A tryptophan on a β-strand marks this site on thioredoxin from Desulfurobacteriaceae, beside a stretch of nonpolar loop and helix residues flanked by arginines. The binder is an antibody Fv. All structures and effects on binding described here come from computational prediction, not experiment.

Target: MEVKLILFSSKECSRCLALKSKLKELALEFGALFEEVDIDENRELAAERMVFSAPVVVLEVDGRESARWAGIFPLFPIESLLRRISS

Starting design: VH: EVQLQQSGPDLVKPGASVKISCKTSGYTFTDAIMHWVKQSHGKSLEWIGGIDPDDGMTSYNQKFKDKATMTVDKSSSTGYMELRSLTSEDSAVYYCTRGEYGDDYSGYLDYWGQGTLVTVSS VL: DIQMTQTTSSLSASLGDRVTITCSASQGIYEFINWYQQKPDGTVKLLIYYTSRLRSGVPSRFSGSGSGTDYSLTISNLEPEDIATYYCQQVLQPPYTFGGGTKLEIK

Predicted starting complex, target first:
Amino acid sequence: MEVKLILFSSKECSRCLALKSKLKELALEFGALFEEVDIDENRELAAERMVFSAPVVVLEVDGRESARWAGIFPLFPIESLLRRISS
Amino acid sequence: EVQLQQSGPDLVKPGASVKISCKTSGYTFTDAIMHWVKQSHGKSLEWIGGIDPDDGMTSYNQKFKDKATMTVDKSSSTGYMELRSLTSEDSAVYYCTRGEYGDDYSGYLDYWGQGTLVTVSS
Amino acid sequence: DIQMTQTTSSLSASLGDRVTITCSASQGIYEFINWYQQKPDGTVKLLIYYTSRLRSGVPSRFSGSGSGTDYSLTISNLEPEDIATYYCQQVLQPPYTFGGGTKLEIK
């Protein structure tokens, strides 16, 4: 079972550096993969994933999207899903 | 004591805009997210979006992204929501409410303004 | 979007009754549900967050429970001031949707 956190970021996203750091820590803690996609450098992929602004976090399980968060959101739901999936 | 005081009721014409204010006190304005919620008469509550007063970042319910604009004024500890291109479907009570986020919180809305009635004349 | 359903829109009960209000989600929400009370004058208060955590200052006769898709709010000893409409809200992921509300009346 493969669990992945994907952070869609941009150069204009003031929160993305701190968010990236926190999400990498969560991914490591729960044995999930972490990937960052710059939406300005990957416009086709971002459009295919319906990501039009940063930040967006997508949680995938076995290549299928389980949840997503956009803009302002707490990290606790993300941590909780990772914990339940990894148990 | 935390308080969110909203501007008074508005009667407006179709096609116009209205800007609702939400003045806060009793906490540090930049330490919490301000959310806005719509309640149409006889209908449920709808989450419109949230704004972080610290940097002005917003998150909108897609249903409202072309209708509502949230802003803040840090110097007066006041949030605003502007509704544009008003129709009768925008007639509702609008609430501002305080939400927290962080490692231990799930985004609950712990303090609410008194509500602002917007009536769009037909 | 996650839909929240409160199938009972109106409920009548007697003073002193135990009242249970239910809320179901269109998918699992991992206990990320809050409960709000709206008084007839429009005043809204948070009662319970994260399924069962009672907000400070809320009377202990209020409790919450549930898991998966099925959640409930219980009032163990109905009092006159409990006349209100009760809303659940999922807070797992945006948009943070509310249930349709359950209006509680004293018969």
């Amino acid at each position: 079972m493969e669990v992945k956190l994907i952070l869609f970021s941009s150069k204009e996203c003031s929160r993305c550096l701190a968010l990236k750091s926190k999400l990498k820590e969560l991914a490591l803690e729960f044995g999930a993969l972490f990937e960052e996609v710059d939406i300005d450098e990957n416009r086709e992929l971002a459009a295919e994933r319906m990501v039009f602004s940063a930040p967006v976090v997508v949680l995938e399980v076995d290549g299928r999207e389980s949840a997503r968060w956009a803009g302002i959101f707490p990290l606790f739901p993300i941590e909780s899903l990772l914990r339940r999936i990894s148990s | 004591e935390v308080q969110l005081q909203q501007s008074g009721p508005d009667l407006v014409k179709p096609g116009a805009s209205v800007k609702i204010s939400c003045k806060t006190s009793g906490y540090t304005f930049t330490d919490a997210i301000m959310h806005w919620v719509k309640q149409s008469h006889g209908k449920s509550l709808e989450w419109i979006g949230g704004i972080d007063p610290d940097d002005g970042m917003t998150s909108y319910n897609q249903k409202f992204k072309d209708k509502a604009t949230m802003t803040v004024d840090k110097s007066s500890s006041t949030g605003y929501m502007e509704l544009r291109s008003l129709t009768s479907e925008d007639s509702a009570v609008y609430y501002c409410t305080r939400g927290e986020y962080g490692d231990d919180y799930s985004g609950y809305l712990d303090y609410w303004g008194q509500g602002t009635l917007v009536t769009v004349s037909s | 979007d996650i839909q929240m359903t409160q199938t009972t829109s109106s409920l009548s009960a007697s003073l002193g009754d135990r009242v249970t209000i239910t809320c179901s989600a269109s998918q699992g929400i991992y206990e990320f549900i809050n409960w709000y009370q709206q008084k007839p004058d429009g005043t809204v208060k948070l009662l319970i967050y994260y399924t069962s955590r009672l907000r400070s200052g809320v009377p202990s006769r209020f409790s919450g429970s549930g898991s998966g898709t099925d959640y409930s709010l219980t009032i163990s000893n109905l009092e006159p001031e409990d006349i209100a409409t009760y809303y659940c809200q999922q807070v797992l992921q945006p948009p943070y949707t509310f249930g349709g509300g359950t209006k509680l009346e004293i018969k």

Binder residues carry H: or L: for the heavy or light chain and are numbered sequentially along each; target residues have no prefix. Initially, the heavy chain covers R15 and the loop around I72, while the light chain meets W69 and the helix from F76 to R84. Each step is compared with the baseline, the best design up to that point.

## Step 1: H:G107A, L:L92F

With H:G107A and L:L92F, the design is predicted to bind better. In CDR-L3, the phenylalanine keeps the leucine's L81 contact and backbone hydrogen bond to W69, and adds packing against A67, W69 and P77. H:107 still only grazes P74, and L:Y30 loses its backbone hydrogen bond to R84. The ring plausibly fills a nonpolar hollow, though neither substitution is tested alone. Both enter the baseline.

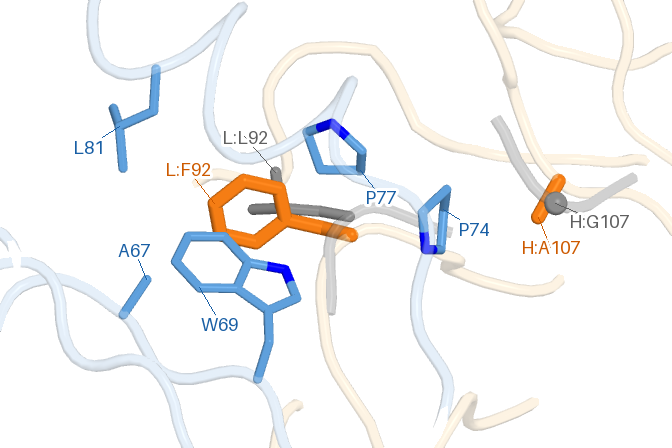
L:L92F and H:G107A with target A67, W69, P74, P77 and L81; old side chains are gray, new ones orange and target residues blue. These views use one predicted model apiece and draw its polar contacts as dashes; the text counts only contacts that most of the models share.

## Step 2: L:P94E

L:P94E is predicted to bind far worse. The CDR-L3 proline rests against W69, whereas the variant cannot be placed reliably on the target. Glutamate probably suits the tryptophan's nonpolar face poorly and may loosen the loop. Proline stays.

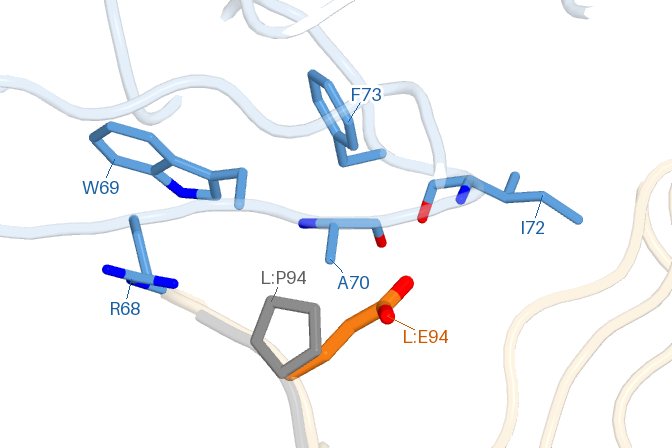
L:P94E with target R68, W69, A70, I72 and F73.

## Step 3: H:S106P

Predicted binding improves with H:S106P. The CDR-H3 serine hardly reaches F76, but proline lies against it, suggesting that nonpolar contact pays here. H:D103 also gains contact with L75, and the L:Y30 bond to R84 returns. The substitution is kept.

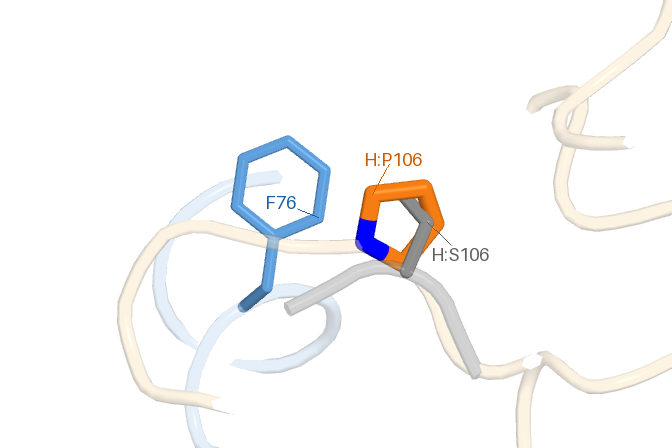
H:S106P with target F76.

## Step 4: L:F32Y

L:F32Y makes predicted binding much worse. The CDR-L1 phenylalanine sits against F76, P77 and S80. Tyrosine hydrogen-bonds to S80 and the F76 backbone but stops packing against F76, as do H:P106 and L:Y50; the L:Y30 bond to R84 also goes. The new bonds apparently cannot repay the disrupted packing, and phenylalanine stays.

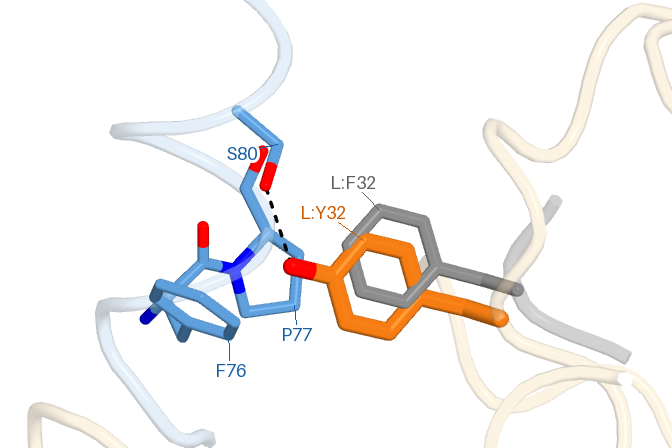
L:F32Y with target F76, P77 and S80.

## Step 5: H:Y101L, L:F32T, L:F92V, L:P94W

Together, H:Y101L, L:F32T, L:F92V and L:P94W are predicted to bind far worse. They remove aromatic rings from I72 and P74, from F76, and from W69, and replace the compact proline with a bulky side chain. No dependable complex emerges, so individual effects are unknown. The baseline stands.

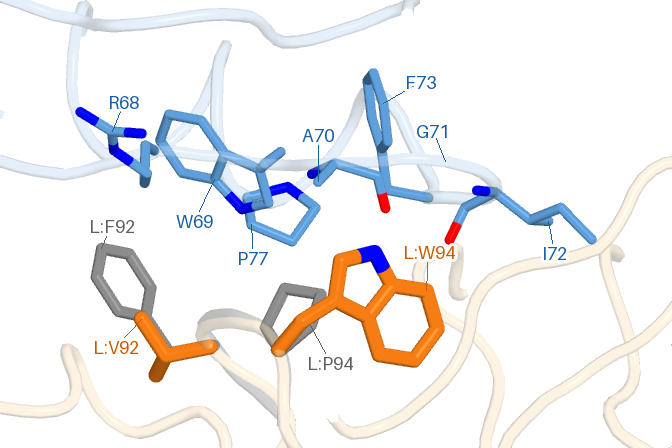
L:F92V and L:P94W, laid onto the earlier design's pose, with target R68, W69, A70, G71, I72, F73 and P77.

## Step 6: H:S59M, H:G102S, L:Y30L, L:F92T

Predicted binding is much worse with H:S59M, H:G102S, L:Y30L and L:F92T. Threonine keeps the backbone bond to W69 but none of the ring's packing, and methionine in CDR-H2 lacks the serine's hydrogen bond to the A70 backbone. L:L30 adds contact with S80, while H:102 remains marginal. H:P106 shifts from F76 to P74 and P77, and the L:E31 salt bridge to R84 breaks. The losses at L:92 and H:59 are plausible causes; nothing is retained.

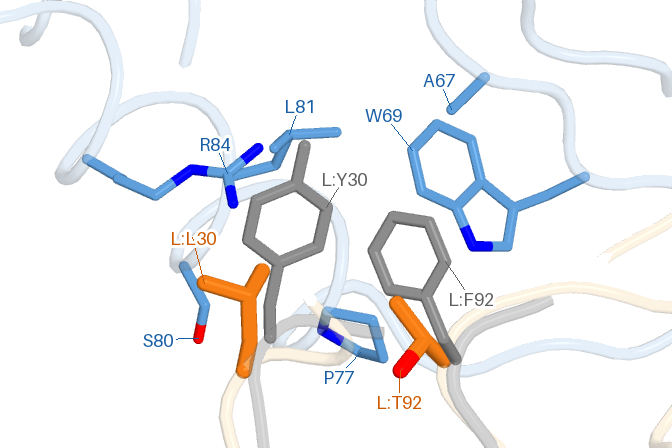
L:Y30L and L:F92T with target A67, W69, P77, S80, L81 and R84.

## Step 7: H:M57Q, H:S59V, L:Y50V, L:Q93D

The variant with H:M57Q, H:S59V, L:Y50V and L:Q93D is predicted to bind far worse, and its placement is uncertain. It makes the side chain covering R15, P55 and I72 polar, removes the hydroxyl near A70, takes a CDR-L2 ring from F76 and puts a charge beside W69. Any of these could contribute, and all are discarded.

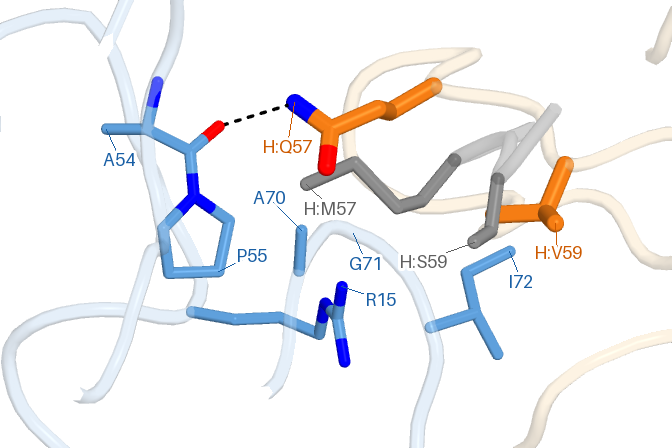
H:M57Q and H:S59V with target R15, A54, P55, A70, G71 and I72.

## Step 8: H:I51A, H:D52L, H:S59Y, L:Y30Q

Combining H:I51A, H:D52L, H:S59Y and L:Y30Q gives worse predicted binding. Leucine still touches R15 but cannot form the aspartate's salt bridge. H:Y59 loses the A70 hydrogen bond and I72 contact, L:Q30 loses the backbone bond to R84, and H:51 stays peripheral. These losses seem to outweigh a new backbone bond between H:D103 and L75. The baseline is unchanged.

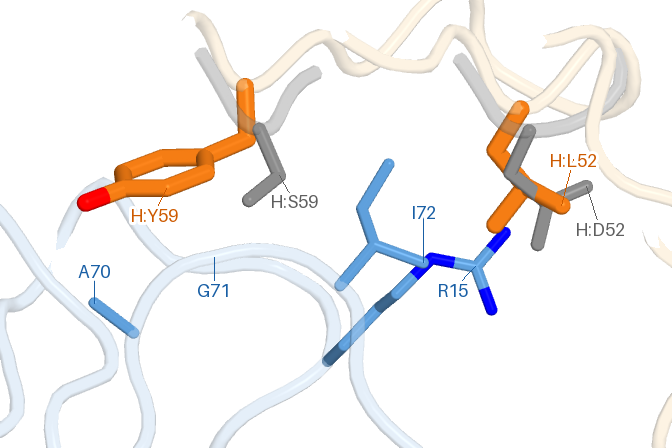
H:S59Y and H:D52L with target R15, A70, G71 and I72.

## Step 9: L:F32D

L:F32D is predicted to bind far worse. Aspartate only brushes F76 and P77, leaving a short, charged group where the ring fitted. Alongside L:F32Y, this suggests a need for a large side chain without a polar tip. Phenylalanine remains.

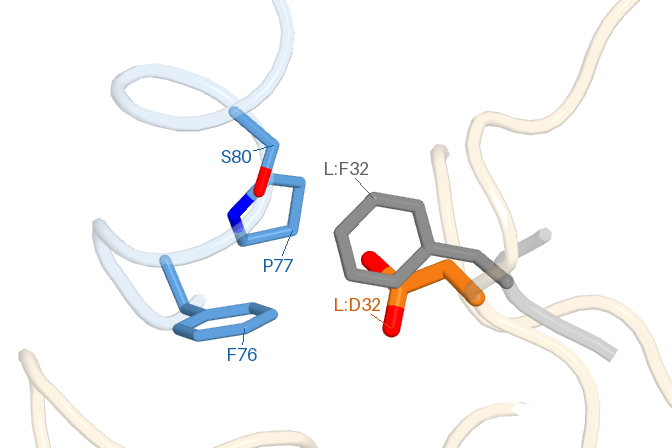
L:F32D with target F76, P77 and S80.

## Step 10: H:D55N, H:G102I, H:Y105F, L:F92Q

H:D55N, H:G102I, H:Y105F and L:F92Q yield much worse predicted binding, with no trustworthy arrangement of the complex. The set removes a charge paired with R15 and the ring beside W69, both likelier causes than the changes at H:102 and H:105, which scarcely meet the target. None is adopted.

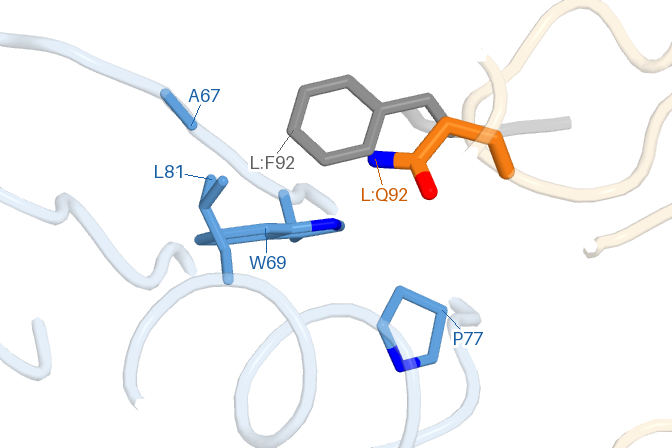
L:F92Q with target A67, W69, P77 and L81.

## Step 11: H:P106Y

H:P106Y leaves predicted binding about the same. Tyrosine contacts F76 as proline does, so reaching that ring may matter more than the shape of the side chain. Proline stays in the baseline.

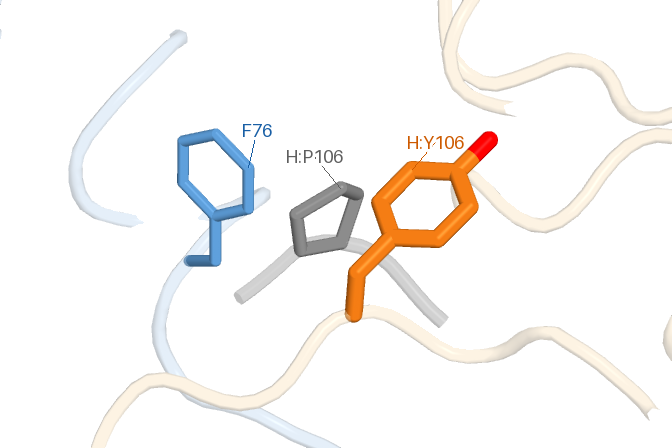
H:P106Y with target F76.

## Step 12: H:I33S, H:I51A, H:D103L, L:F92V

With H:I33S, H:I51A, H:D103L and L:F92V, the design is predicted to bind far worse. In the baseline, H:I33 in CDR-H1 covers I72, H:D103 forms a salt bridge with K22, and L:F92 lies against W69; H:I51 is marginal. Smaller side chains and a lost charge could undo those contacts, but the model is too uncertain to tell. The set is dropped.

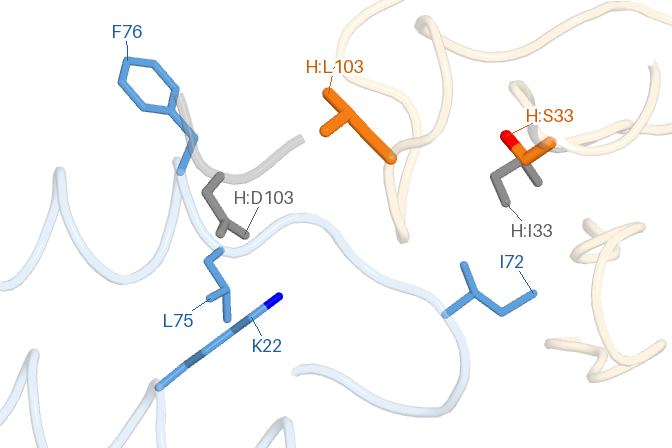
H:D103L and H:I33S, laid onto the earlier design's pose, with target K22, I72, L75 and F76.

## Step 13: H:A32Y, H:Y105F, L:Y30L, L:R55Q

Predicted binding is better with H:A32Y, H:Y105F, L:Y30L and L:R55Q. Leucine keeps the tyrosine's contacts with L81 and R84 and adds S80, though the backbone bond to R84 and the L:E31 salt bridge disappear. H:D103 gains a backbone bond to L75. H:105 still just skims P74 and F76, and H:32 and L:55 make no consistent contact. The contacts do not clearly explain the gain. All four join the baseline.

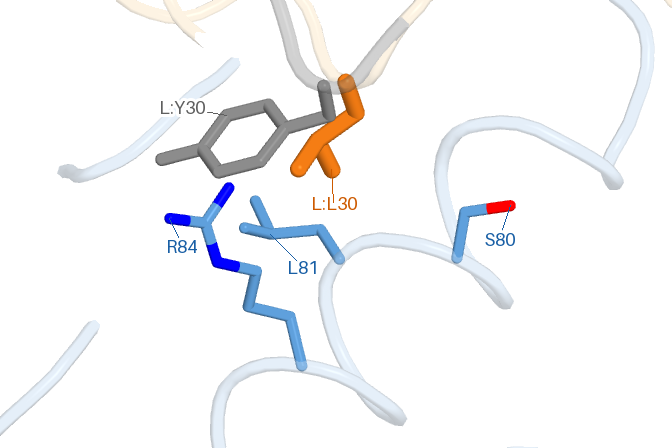
L:Y30L with target S80, L81 and R84.

## Step 14: H:M57D, L:F92W

The pair H:M57D and L:F92W is predicted to bind worse. Tryptophan reproduces the phenylalanine's contacts. Aspartate gains a salt bridge to R15 but gives up the methionine's reach across P55, G71 and I72, and the hydrogen bonds from H:S59 to A70 and H:D103 to L75 lapse. Lost nonpolar cover is the likelier cause, though it is not isolated. Neither is kept.

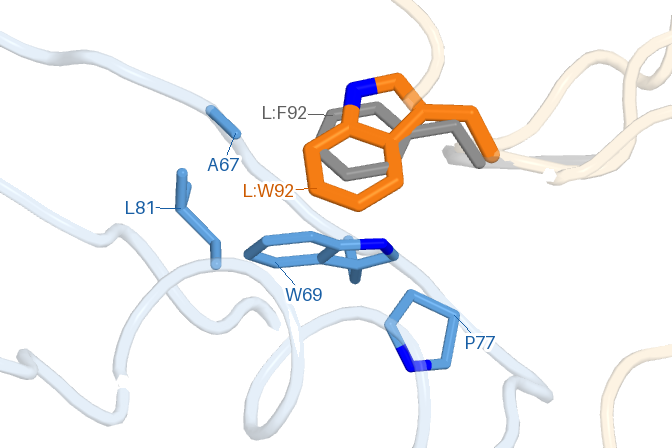
L:F92W with target A67, W69, P77 and L81.

## Step 15: H:D104Q

Predicted binding is essentially unchanged by H:D104Q. The CDR-H3 aspartate lies near the like-charged E79; glutamine removes that charge and lightly touches F76. Any repulsion appears to cost little, and aspartate stays.

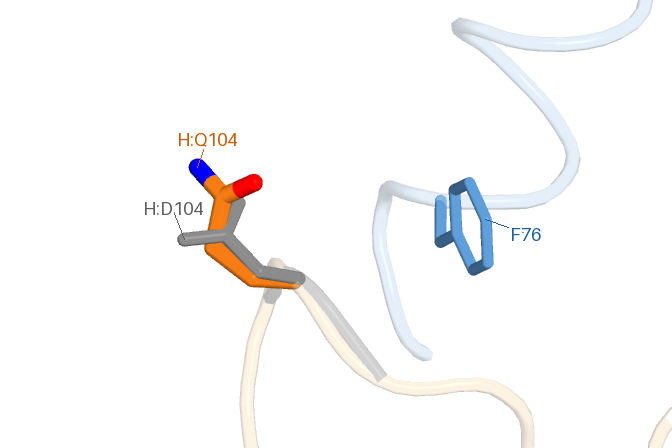
H:D104Q with target F76.

## Step 16: H:G50A, H:D52N, H:A107P, L:Y50V

H:G50A, H:D52N, H:A107P and L:Y50V together are predicted to bind far worse. Asparagine loses the salt bridge to R15, H:M57 also parts from that arginine, and valine fails to reach F76. H:A50, like the glycine, only grazes I72. New contact between H:P107 and P74 apparently cannot compensate, and the baseline holds.

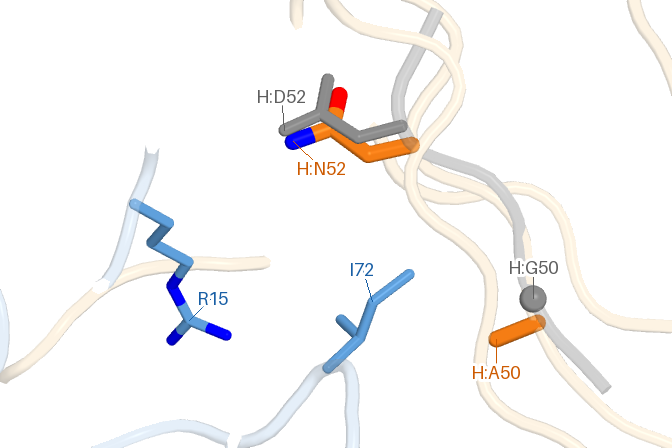
H:D52N and H:G50A with target R15 and I72.

## Step 17: H:D104Y

H:D104Y is predicted to bind about as well as the baseline. Tyrosine removes the charge near E79 and settles against L75 without clear benefit, again suggesting a tolerant position. Aspartate is retained.

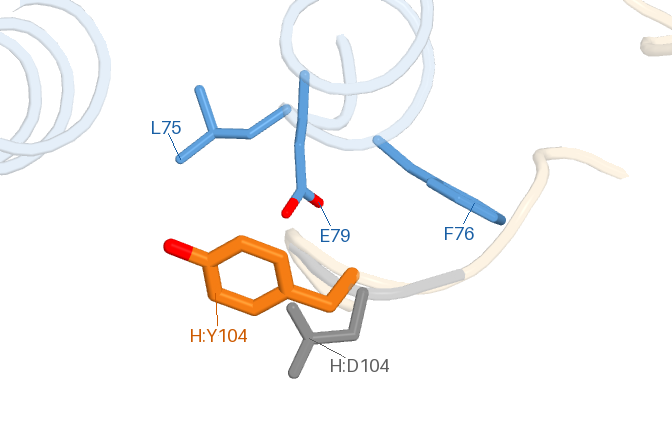
H:D104Y with target L75, F76 and E79.

## What the predictions favor

The best design is that of step 13, carrying H:A32Y, H:Y105F, H:S106P, H:G107A, L:Y30L, L:R55Q and L:L92F. It is predicted to bind far better than the start, with a confidently modelled interface.

Final design: VH: EVQLQQSGPDLVKPGASVKISCKTSGYTFTDYIMHWVKQSHGKSLEWIGGIDPDDGMTSYNQKFKDKATMTVDKSSSTGYMELRSLTSEDSAVYYCTRGEYGDDFPAYLDYWGQGTLVTVSS VL: DIQMTQTTSSLSASLGDRVTITCSASQGILEFINWYQQKPDGTVKLLIYYTSRLQSGVPSRFSGSGSGTDYSLTISNLEPEDIATYYCQQVFQPPYTFGGGTKLEIK

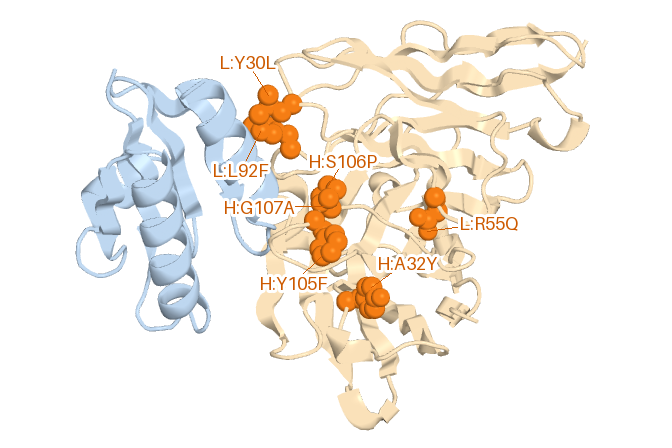
The whole final complex, with the target pale blue, the binder pale orange and side chains that differ from the start as orange spheres.

The predictions favor close nonpolar packing around W69 and F76. Single substitutions give the firmest evidence: phenylalanine at L:32, proline rather than glutamate at L:94, and a side chain that reaches F76 at H:106, whether proline or tyrosine. H:104 accepts charged, polar and aromatic residues alike.

Combined substitutions point less directly to phenylalanine at L:92, tyrosine at L:50, and nonpolar cover of I72 by H:I33 and H:M57. Around this core, they favor aspartates at H:52 and H:55 for R15 and at H:103 for K22, with serine at H:59 to bond to the A70 backbone.

The changes to avoid are a charge at L:32 or L:94, a hydroxyl on the L:32 ring and, probably, smaller or polar residues at L:92. In these models, trading established packing for a new hydrogen bond or salt bridge tends not to pay.